# Reading an antibody interface with a phage minor tail protein

An arginine projects from a strand of the Caudoviricetes minor tail protein, facing both an aspartate and another arginine on the starting antibody Fv. All structures and outcomes here are model predictions, so experiments might tell a different story.

Target: MQTHAKHPADVRDLTFGFTKFLGRTGDSIASASFTADPGLTLGSNTHTLGVATVRVSGGAVDTDYRVTCSVTTSSGQIVNRSVIVQVRDL

Starting Fv: VH: EVQLVESGGGLVQPGGSLRLSCAASGFTFSIYSMNWVRQAPGKGLEWVGQIRDKANGYTTHYAESVKGRFTISRDDSKNSLYLQMNSLKTEDTAVYYCARMEQDRQADDYWGQGTTVTVSS VL: DIVMTQTPLSLSVTPGQPASISCKSSQSIEDYLGLDKLNWVLQKPGQSPQRLIYEAEERDSGVPDRFSGSGSGTDFTLKISRVEAEDVGVYYCMQSYNNFTFGQGTKLEIK

The predicted pose of the binder on its target:
């Protein structure tokens, strides 16, 4: 997963994959939660057995935001992945 | 656009000191880890060290070859990265690159154009 | 420190032919999520380095699909399916598992 650029008016979905980790542990996503640096708006989210998705909107032009996905697995482990969202006047 | 501009390179005698600067623009500097990477004439790339972002406590790490002689610092209010080089040796002669590189987060890497340090008598 | 060893150190390729570069780490560079922290960096003549591949197999934005990375654990490979003149330069593998360490570099030339 790499840095994502968005226009401040865009409403975009971010996808976080955990399939390699889950495959090796025989596990699945039981729940997913998301946080972001202040100024970026997080909307609805969903997950499959191995992938989590969150909707992002807003942000100030020329500002970068960290978005973190925290997954609780079916066996009770908690794992995290982060990406950077770059808000630009595209 | 992302820009990283190094400055402060020059000619210095062995045992001397030099301070490099890197001016950053086009991104939110304070949330990124920053690195120095060097390349001796005709040689490969060598990582020099890093300074982590504010959320990770501004911790620093160094290659063994420079430990105790080089110090990395940053000033987020000025979007600037620094490399203080003390007790310089001829082996430190290189082009020094300012680089945005992340270990634990997925983000694009960016490299400056480099600044040249020559250590000779 | 994690040592990265590249082979070959020099490669001369006829345009349109494939090229393959090997990188071996002195220890596993796979993180707890199963991601191999292996990067491929290209330095074209007279230019600053640029990353091509991260996580062993993921291409950076704008990198042509003729570049592919593979491998896991300690053994990694960069392949160029059809070498072009613009691919000339020095290719480095770099681990990002524990700080950063570069391989020695592989100089790619056109013959």
């Amino acid at each position: 997963m790499q840095t994502h650029a968005k226009h401040p008016a865009d409403v975009r979905d971010l996808t976080f994959g955990f399939t390699k980790f889950l495959g090796r542990t025989g596990d699945s996503i039981a729940s997913a939660s998301f946080t972001a640096d202040p100024g970026l708006t997080l909307g609805s989210n969903t997950h499959t057995l191995g992938v989590a998705t969150v909707r992002v909107s807003g942000g100030a032009v020329d500002t970068d935001y960290r978005v973190t996905c925290s997954v609780t697995t079916s066996s009770g482990q908690i794992v995290n992945r982060s990406v950077i969202v770059q808000v630009r006047d595209l | 656009e992302v820009q990283l501009v190094e400055s402060g390179g020059g000619l210095v005698q062995p045992g001397g000191s030099l301070r490099l600067s890197c001016a950053a623009s086009g991104f939110t500097f304070s949330i990124y880890s920053m690195n120095w990477v060097r390349q001796a004439p005709g040689k490969g790339l060598e990582w020099v060290g890093q300074i982590r972002d504010k959320a990770n406590g501004y911790t620093t790490h160094y290659a063994e070859s420079v430990k105790g002689r080089f110090t990395i610092s940053r000033d987020d209010s000025k979007n600037s990265l620094y490399l203080q080089m003390n007790s310089l040796k001829t082996e430190d002669t290189a082009v020094y690159y300012c680089a945005r590189m992340e270990q634990d987060r997925q983000a694009d890497d960016y490299w400056g154009q480099g600044t040249t340090v020559t250590v000779s008598s | 420190d994690i040592v990265m060893t590249q082979t070959p150190l020099s490669l001369s390729v006829t345009p349109g032919q494939p090229a393959s570069i090997s990188c071996k780490s002195s220890q596993s560079i796979e993180d707890y999520l199963g991601l191999d922290k292996l990067n491929w960096v290209l330095q074209k003549p007279g230019q600053s380095p640029q990353r091509l591949i991260y996580e062993a197999e993921e291409r950076d934005s704008g990198v042509p699909d003729r570049f592919s990375g593979s491998g896991s654990g300690t053994d990694f490979t960069l392949k160029i399916s059809r070498v072009e003149a613009e691919d000339v330069g020095v290719y480095y593998c770099m681990q990002s598992y524990n700080n950063f360490t570069f391989g020695q570099g592989t100089k790619l030339e056109i013959k």

Binder residues carry H: (heavy) or L: (light), target residues have no prefix, and numbering is sequential along each chain. Each step is compared with the parent sequence, the best design so far.

## Step 1: L:Tyr32 to Glu

What happens when an acid replaces this CDR-L1 ring?

Prediction: Computed binding is about the same, so the parent sequence stays. Tyrosine rests against Val79, whereas glutamate only grazes Phe21, suggesting that the ring is dispensable.

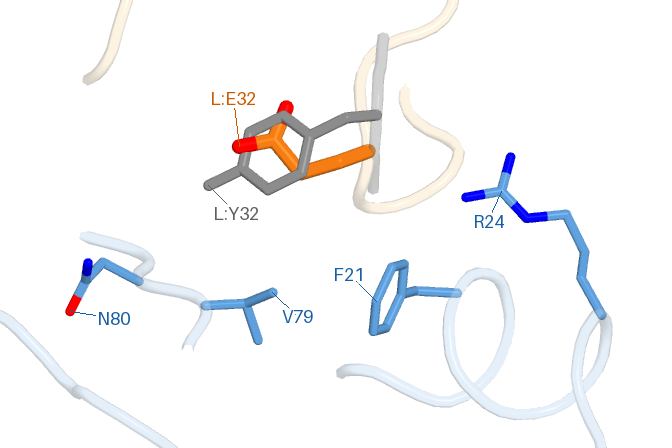
L:Tyr32 to Glu near Phe21 and Val79, with the old side chain gray, the new one orange and target residues blue. Dashes in these pictures mark polar contacts in a single prediction; a bond that most other predictions lack is treated as absent in the text.

## Step 2: L:Gly34 to Ala, L:Ser61 to Met

How do larger, nonpolar side chains fare in CDR-L1 and CDR-L2?

Prediction: The design is predicted to bind better, and both substitutions carry forward. The old residues hardly reach the target, but alanine meets Lys20 and Arg24, and methionine meets Met1. Added packing may explain their joint gain.

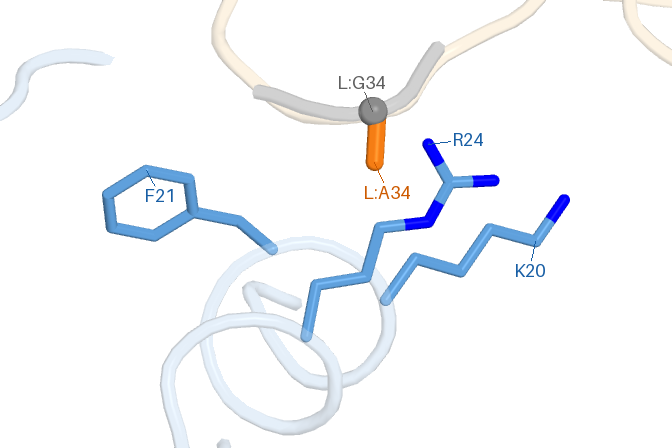
L:Gly34 to Ala beside Lys20 and Arg24.

## Step 3: H:Arg105 to Leu, L:Ala34 to Ser, L:Asp60 to Phe

What follows from removing charges in CDR-H3 and CDR-L2 while adding a CDR-L1 hydroxyl?

Prediction: The combination is computed to be unfavorable and is dropped. Leucine avoids the like charge of Arg66, serine hydrogen-bonds to Arg24, and phenylalanine finds no lasting partner. Lost backbone hydrogen bonds, including those from H:Gln106 to Ser82 and Ile84, may outweigh any benefit.

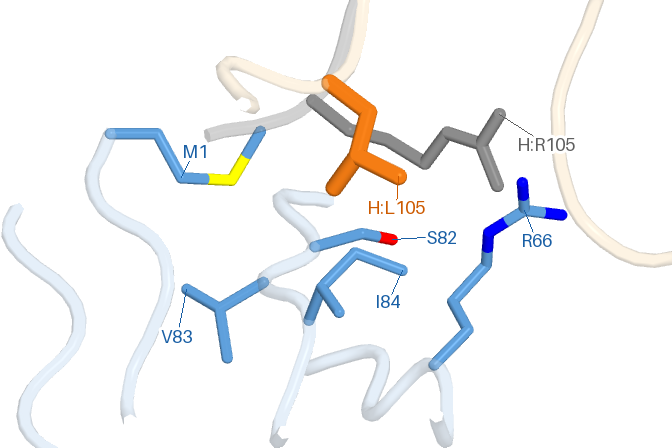
H:Arg105 to Leu near Arg66, Ser82 and Ile84.

## Step 4: H:Thr28 to Asn

Can one small polar residue replace another in CDR-H1?

Prediction: This variant is predicted to bind far worse, so threonine stays. Asparagine still touches Asp64 but loses the side-chain hydrogen bond to its backbone, which probably depends on precise placement of threonine's hydroxyl.

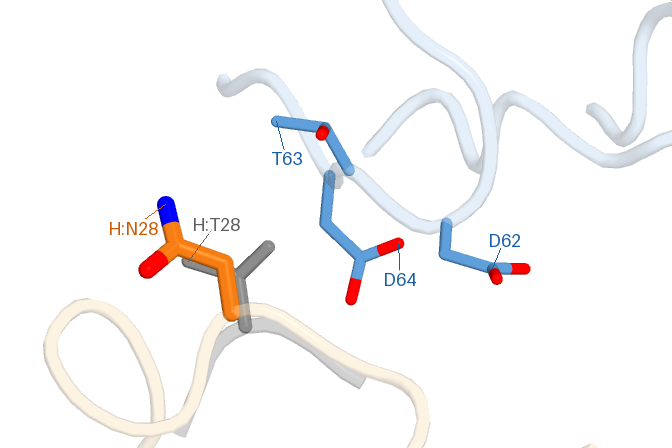
H:Thr28 to Asn beside Asp64.

## Step 5: H:Ile31 to Leu, H:Arg105 to Lys, L:Leu33 to Gln

How do two conservative heavy-chain swaps combine with a CDR-L1 amide?

Prediction: Together they are computed to be unfavorable, and none is kept. H:Leu31 loses isoleucine's contacts with Tyr65, Arg66 and Ile84, while lysine leaves a positive charge near Arg66. Glutamine gains hydrogen bonds to Asn80 and Arg81 but leaves Phe21. Reduced nonpolar packing is a plausible cause.

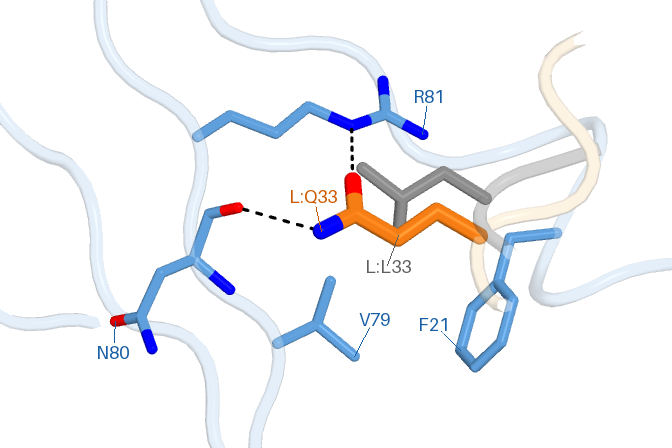
L:Leu33 to Gln among Phe21, Val79, Asn80 and Arg81.

## Step 6: H:Gly26 to Phe, H:Ala55 to Arg, L:Tyr32 to Glu

What do a CDR-H1 ring, a CDR-H2 base and a CDR-L1 acid do together?

Prediction: The trio is computed to be favorable and joins the parent sequence. Arginine reaches beyond alanine to form a salt bridge with Asp37 and lie against Arg66. Phenylalanine gives up glycine's backbone bond to Arg88, and glutamate loses contact with Val79 and Asn80. No single substitution can be credited.

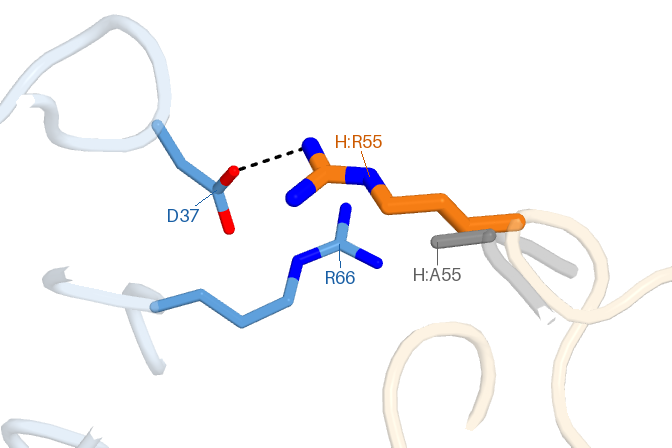
H:Ala55 to Arg with Asp37 and Arg66.

## Step 7: L:Leu33 to Asp

Does an acid suit this CDR-L1 position near Arg81?

Prediction: The design is predicted to bind far worse and is discarded. Leucine nestles against Phe21, Val79 and Arg81, whereas aspartate cannot be placed reliably. Burying a charge on this largely nonpolar patch is probably costly.

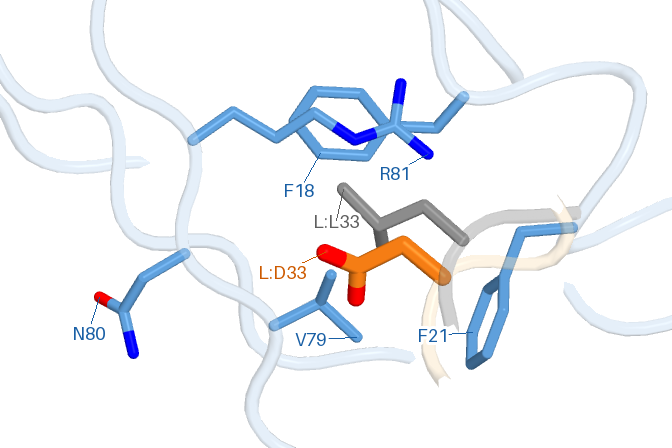
L:Leu33 to Asp near Phe21, Val79 and Arg81.

## Step 8: H:Phe26 to Ile, H:Thr28 to Arg, H:Asp108 to Asn

What comes of reshaping CDR-H1 while neutralizing a CDR-H3 acid?

Prediction: The set is computed to be strongly unfavorable and is not kept. In the parent sequence, phenylalanine skims the target, threonine hydrogen-bonds to Asp64 and aspartate to Gln86. All three replacements have uncertain positions, so their contacts cannot locate the cause.

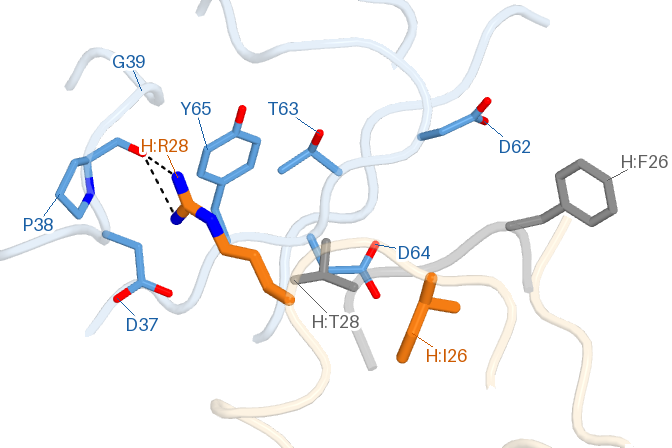
H:Thr28 to Arg and H:Phe26 to Ile near Asp62 and Asp64.

## Step 9: L:Tyr54 to Phe

Does this framework hydroxyl matter?

Prediction: Removing it is computed to be neutral, and tyrosine remains. The ring goes from brushing Gln2 to resting against it, with no evident benefit.

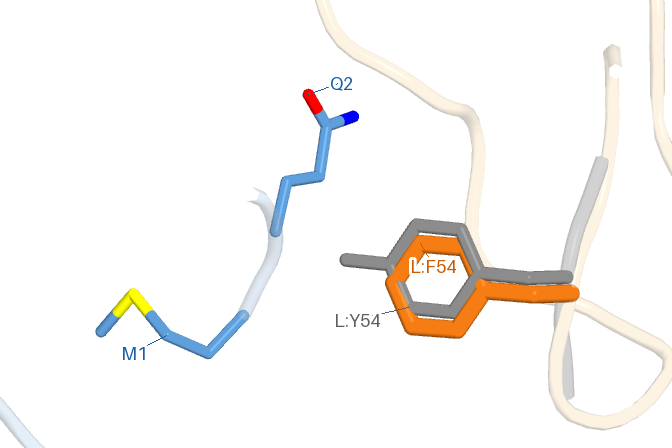
L:Tyr54 to Phe beside Met1 and Gln2.

## Step 10: H:Arg55 to Gln

What if this CDR-H2 charge becomes an amide?

Prediction: The variant is predicted to bind about equally well, so arginine stays. Glutamine loses the Asp37 salt bridge but replaces a like-charge encounter with Arg66 by a hydrogen bond. These effects may cancel.

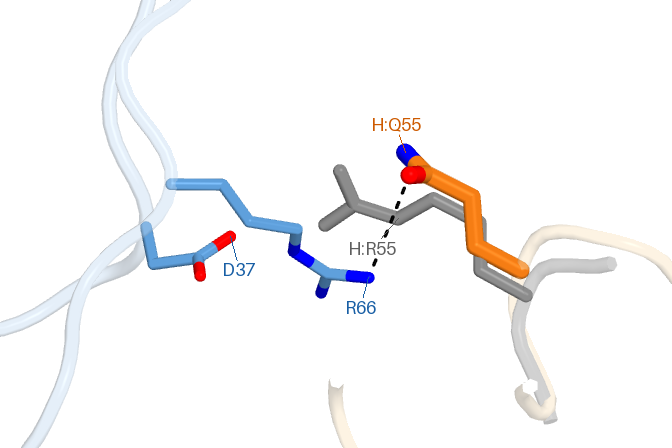
H:Arg55 to Gln with Asp37 and Arg66.

## Step 11: H:Thr28 to Arg

How does a CDR-H1 arginine fare opposite acidic Asp64?

Prediction: It is computed to be strongly unfavorable and is rejected. Threonine's hydrogen bonds to Asp64 give way to an unresolved arrangement. As with asparagine, the likely problem is losing a close fit that opposite charge cannot replace.

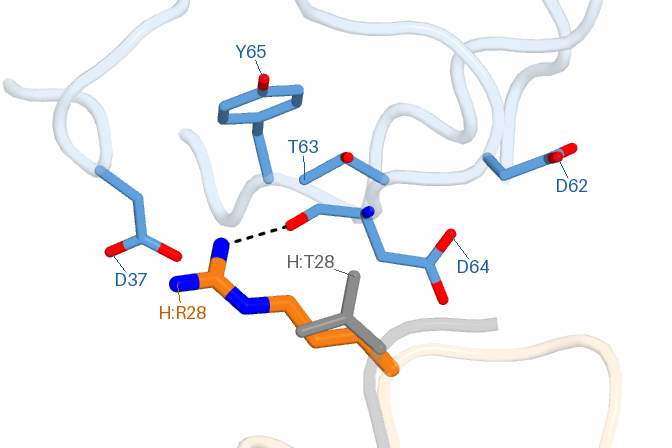
H:Thr28 to Arg near Asp62, Asp64 and Tyr65.

## Step 12: L:Ala34 to Gly, L:Met61 to Ser

What happens when these light-chain loop positions revert?

Prediction: The reverted design is predicted to bind far worse, so alanine and methionine remain. Glycine scarcely reaches Lys20 and Arg24, and serine loses methionine's contact, now with Thr3. This supports the pair without separating their contributions.

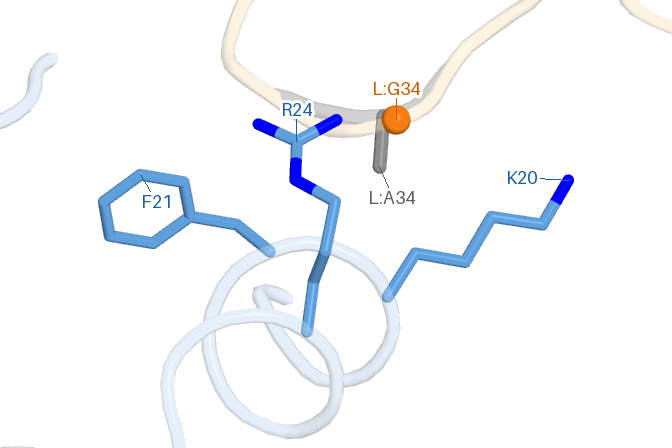
L:Ala34 to Gly beside Lys20 and Arg24.

## Step 13: H:Gln106 to Glu

Is this CDR-H3 position sensitive to charge?

Prediction: Modelled binding hardly changes, and glutamine stays. Both residues touch Val83 and pair their backbone with Ser82 and Ile84, which may explain the tolerance. Glutamate adds a backbone bond to His4.

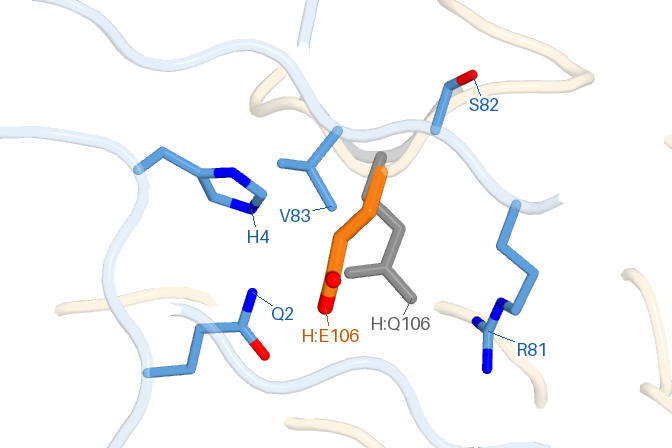
H:Gln106 to Glu near His4, Ser82 and Val83.

## Step 14: H:Phe26 to Asn

What does a small amide do in place of this CDR-H1 ring?

Prediction: The substitution is computed to be unfavorable and is dropped. Phenylalanine only grazes Asp62 and Arg88, and asparagine grazes Arg88, so these faint contacts do not explain the result.

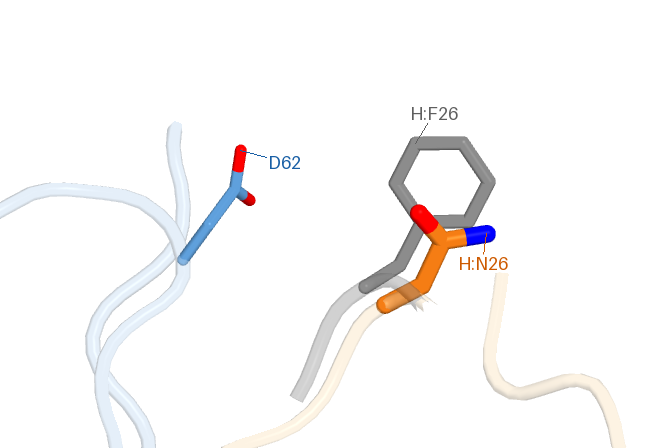
H:Phe26 to Asn near Asp62.

## Step 15: H:Arg105 to Ala

What follows from trimming this CDR-H3 side chain to a methyl?

Prediction: The design is predicted to bind better and becomes the parent sequence. Alanine keeps contact with Ser82 and Ile84 and adds Val83. Arg66 loses a positive neighbor and gains a salt bridge with H:Glu102 and a hydrogen bond to the H:Ile31 backbone. Relieved repulsion probably contributes. Leucine also removes the charge in step 3, but is bulkier and comes with other substitutions.

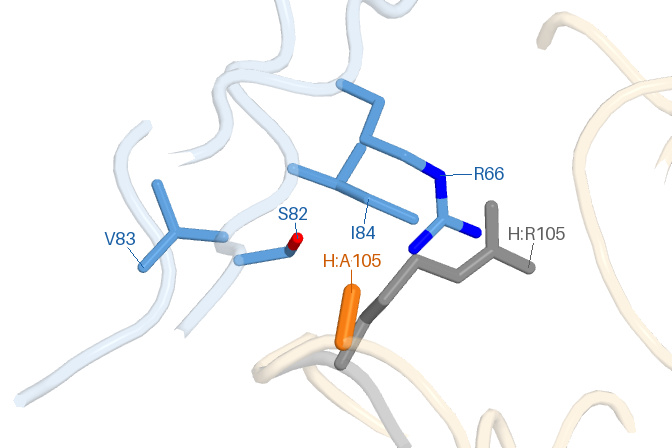
H:Arg105 to Ala with Arg66, Ser82, Val83 and Ile84.

## Step 16: L:Tyr54 to Leu

Does this framework position need a ring?

Prediction: Leucine is computed to be neutral and is not adopted. It still touches Met1 but lacks the hydrogen bonds tyrosine now makes to the Met1 and Gln2 backbone, suggesting that they add little.

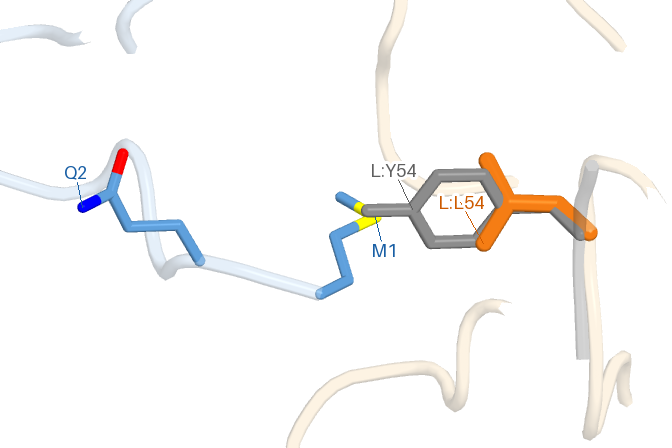
L:Tyr54 to Leu beside Met1 and Gln2.

## Step 17: H:Phe26 to Gly, H:Gln106 to Glu

How does restoring the CDR-H1 glycine combine with a CDR-H3 acid?

Prediction: Expected binding is about level, leaving the parent sequence unchanged. Glycine regains its backbone bond to Arg88. Glutamate loses glutamine's contacts with Met1, Gln2 and Thr3 and takes over the Arg66 salt bridge from H:Glu102, apparently an even trade overall.

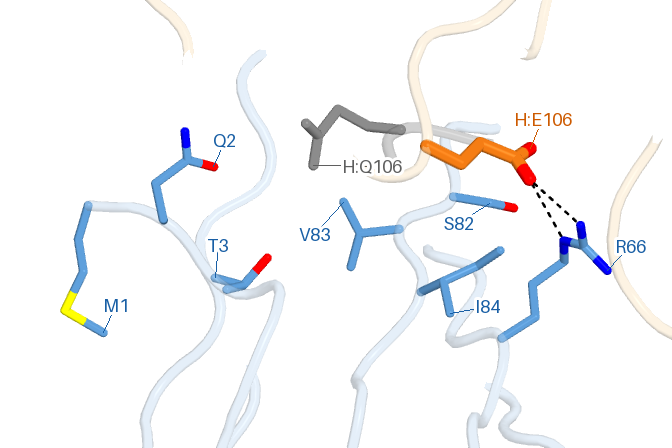
H:Gln106 to Glu with Thr3, Arg66 and Ile84.

## The resulting design

The best design, from step 15, is predicted to bind far better than the start. It carries H:Gly26 to Phe, H:Ala55 to Arg, H:Arg105 to Ala, L:Tyr32 to Glu, L:Gly34 to Ala and L:Ser61 to Met.

Final Fv: VH: EVQLVESGGGLVQPGGSLRLSCAASFFTFSIYSMNWVRQAPGKGLEWVGQIRDKRNGYTTHYAESVKGRFTISRDDSKNSLYLQMNSLKTEDTAVYYCARMEQDAQADDYWGQGTTVTVSS VL: DIVMTQTPLSLSVTPGQPASISCKSSQSIEDELALDKLNWVLQKPGQSPQRLIYEAEERDMGVPDRFSGSGSGTDFTLKISRVEAEDVGVYYCMQSYNNFTFGQGTKLEIK

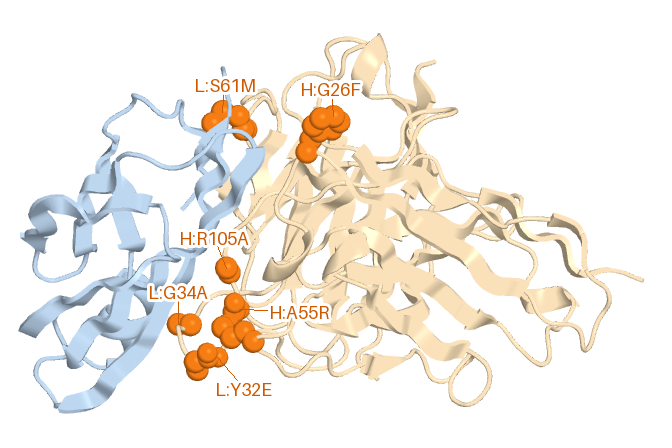
The final complex, with the target pale blue, the binder pale orange and side chains that differ from the start as orange spheres.

## What this target wants

The predictions favor threonine at H:28 to hydrogen-bond with the Asp64 backbone, and nonpolar leucine at L:33 against Phe21, Val79 and Arg81. Along Ser82 to Ile84, they favor a small, uncharged residue at H:105 beside the backbone pairing of H:106, with an acid nearby for Arg66. L:Ala34 and L:Met61 are favored as a pair, while H:55 tolerates glutamine and L:54 accepts other large hydrophobic residues.

The predictions argue against asparagine or arginine at H:28, aspartate at L:33, asparagine at H:26 and a positive charge at H:105.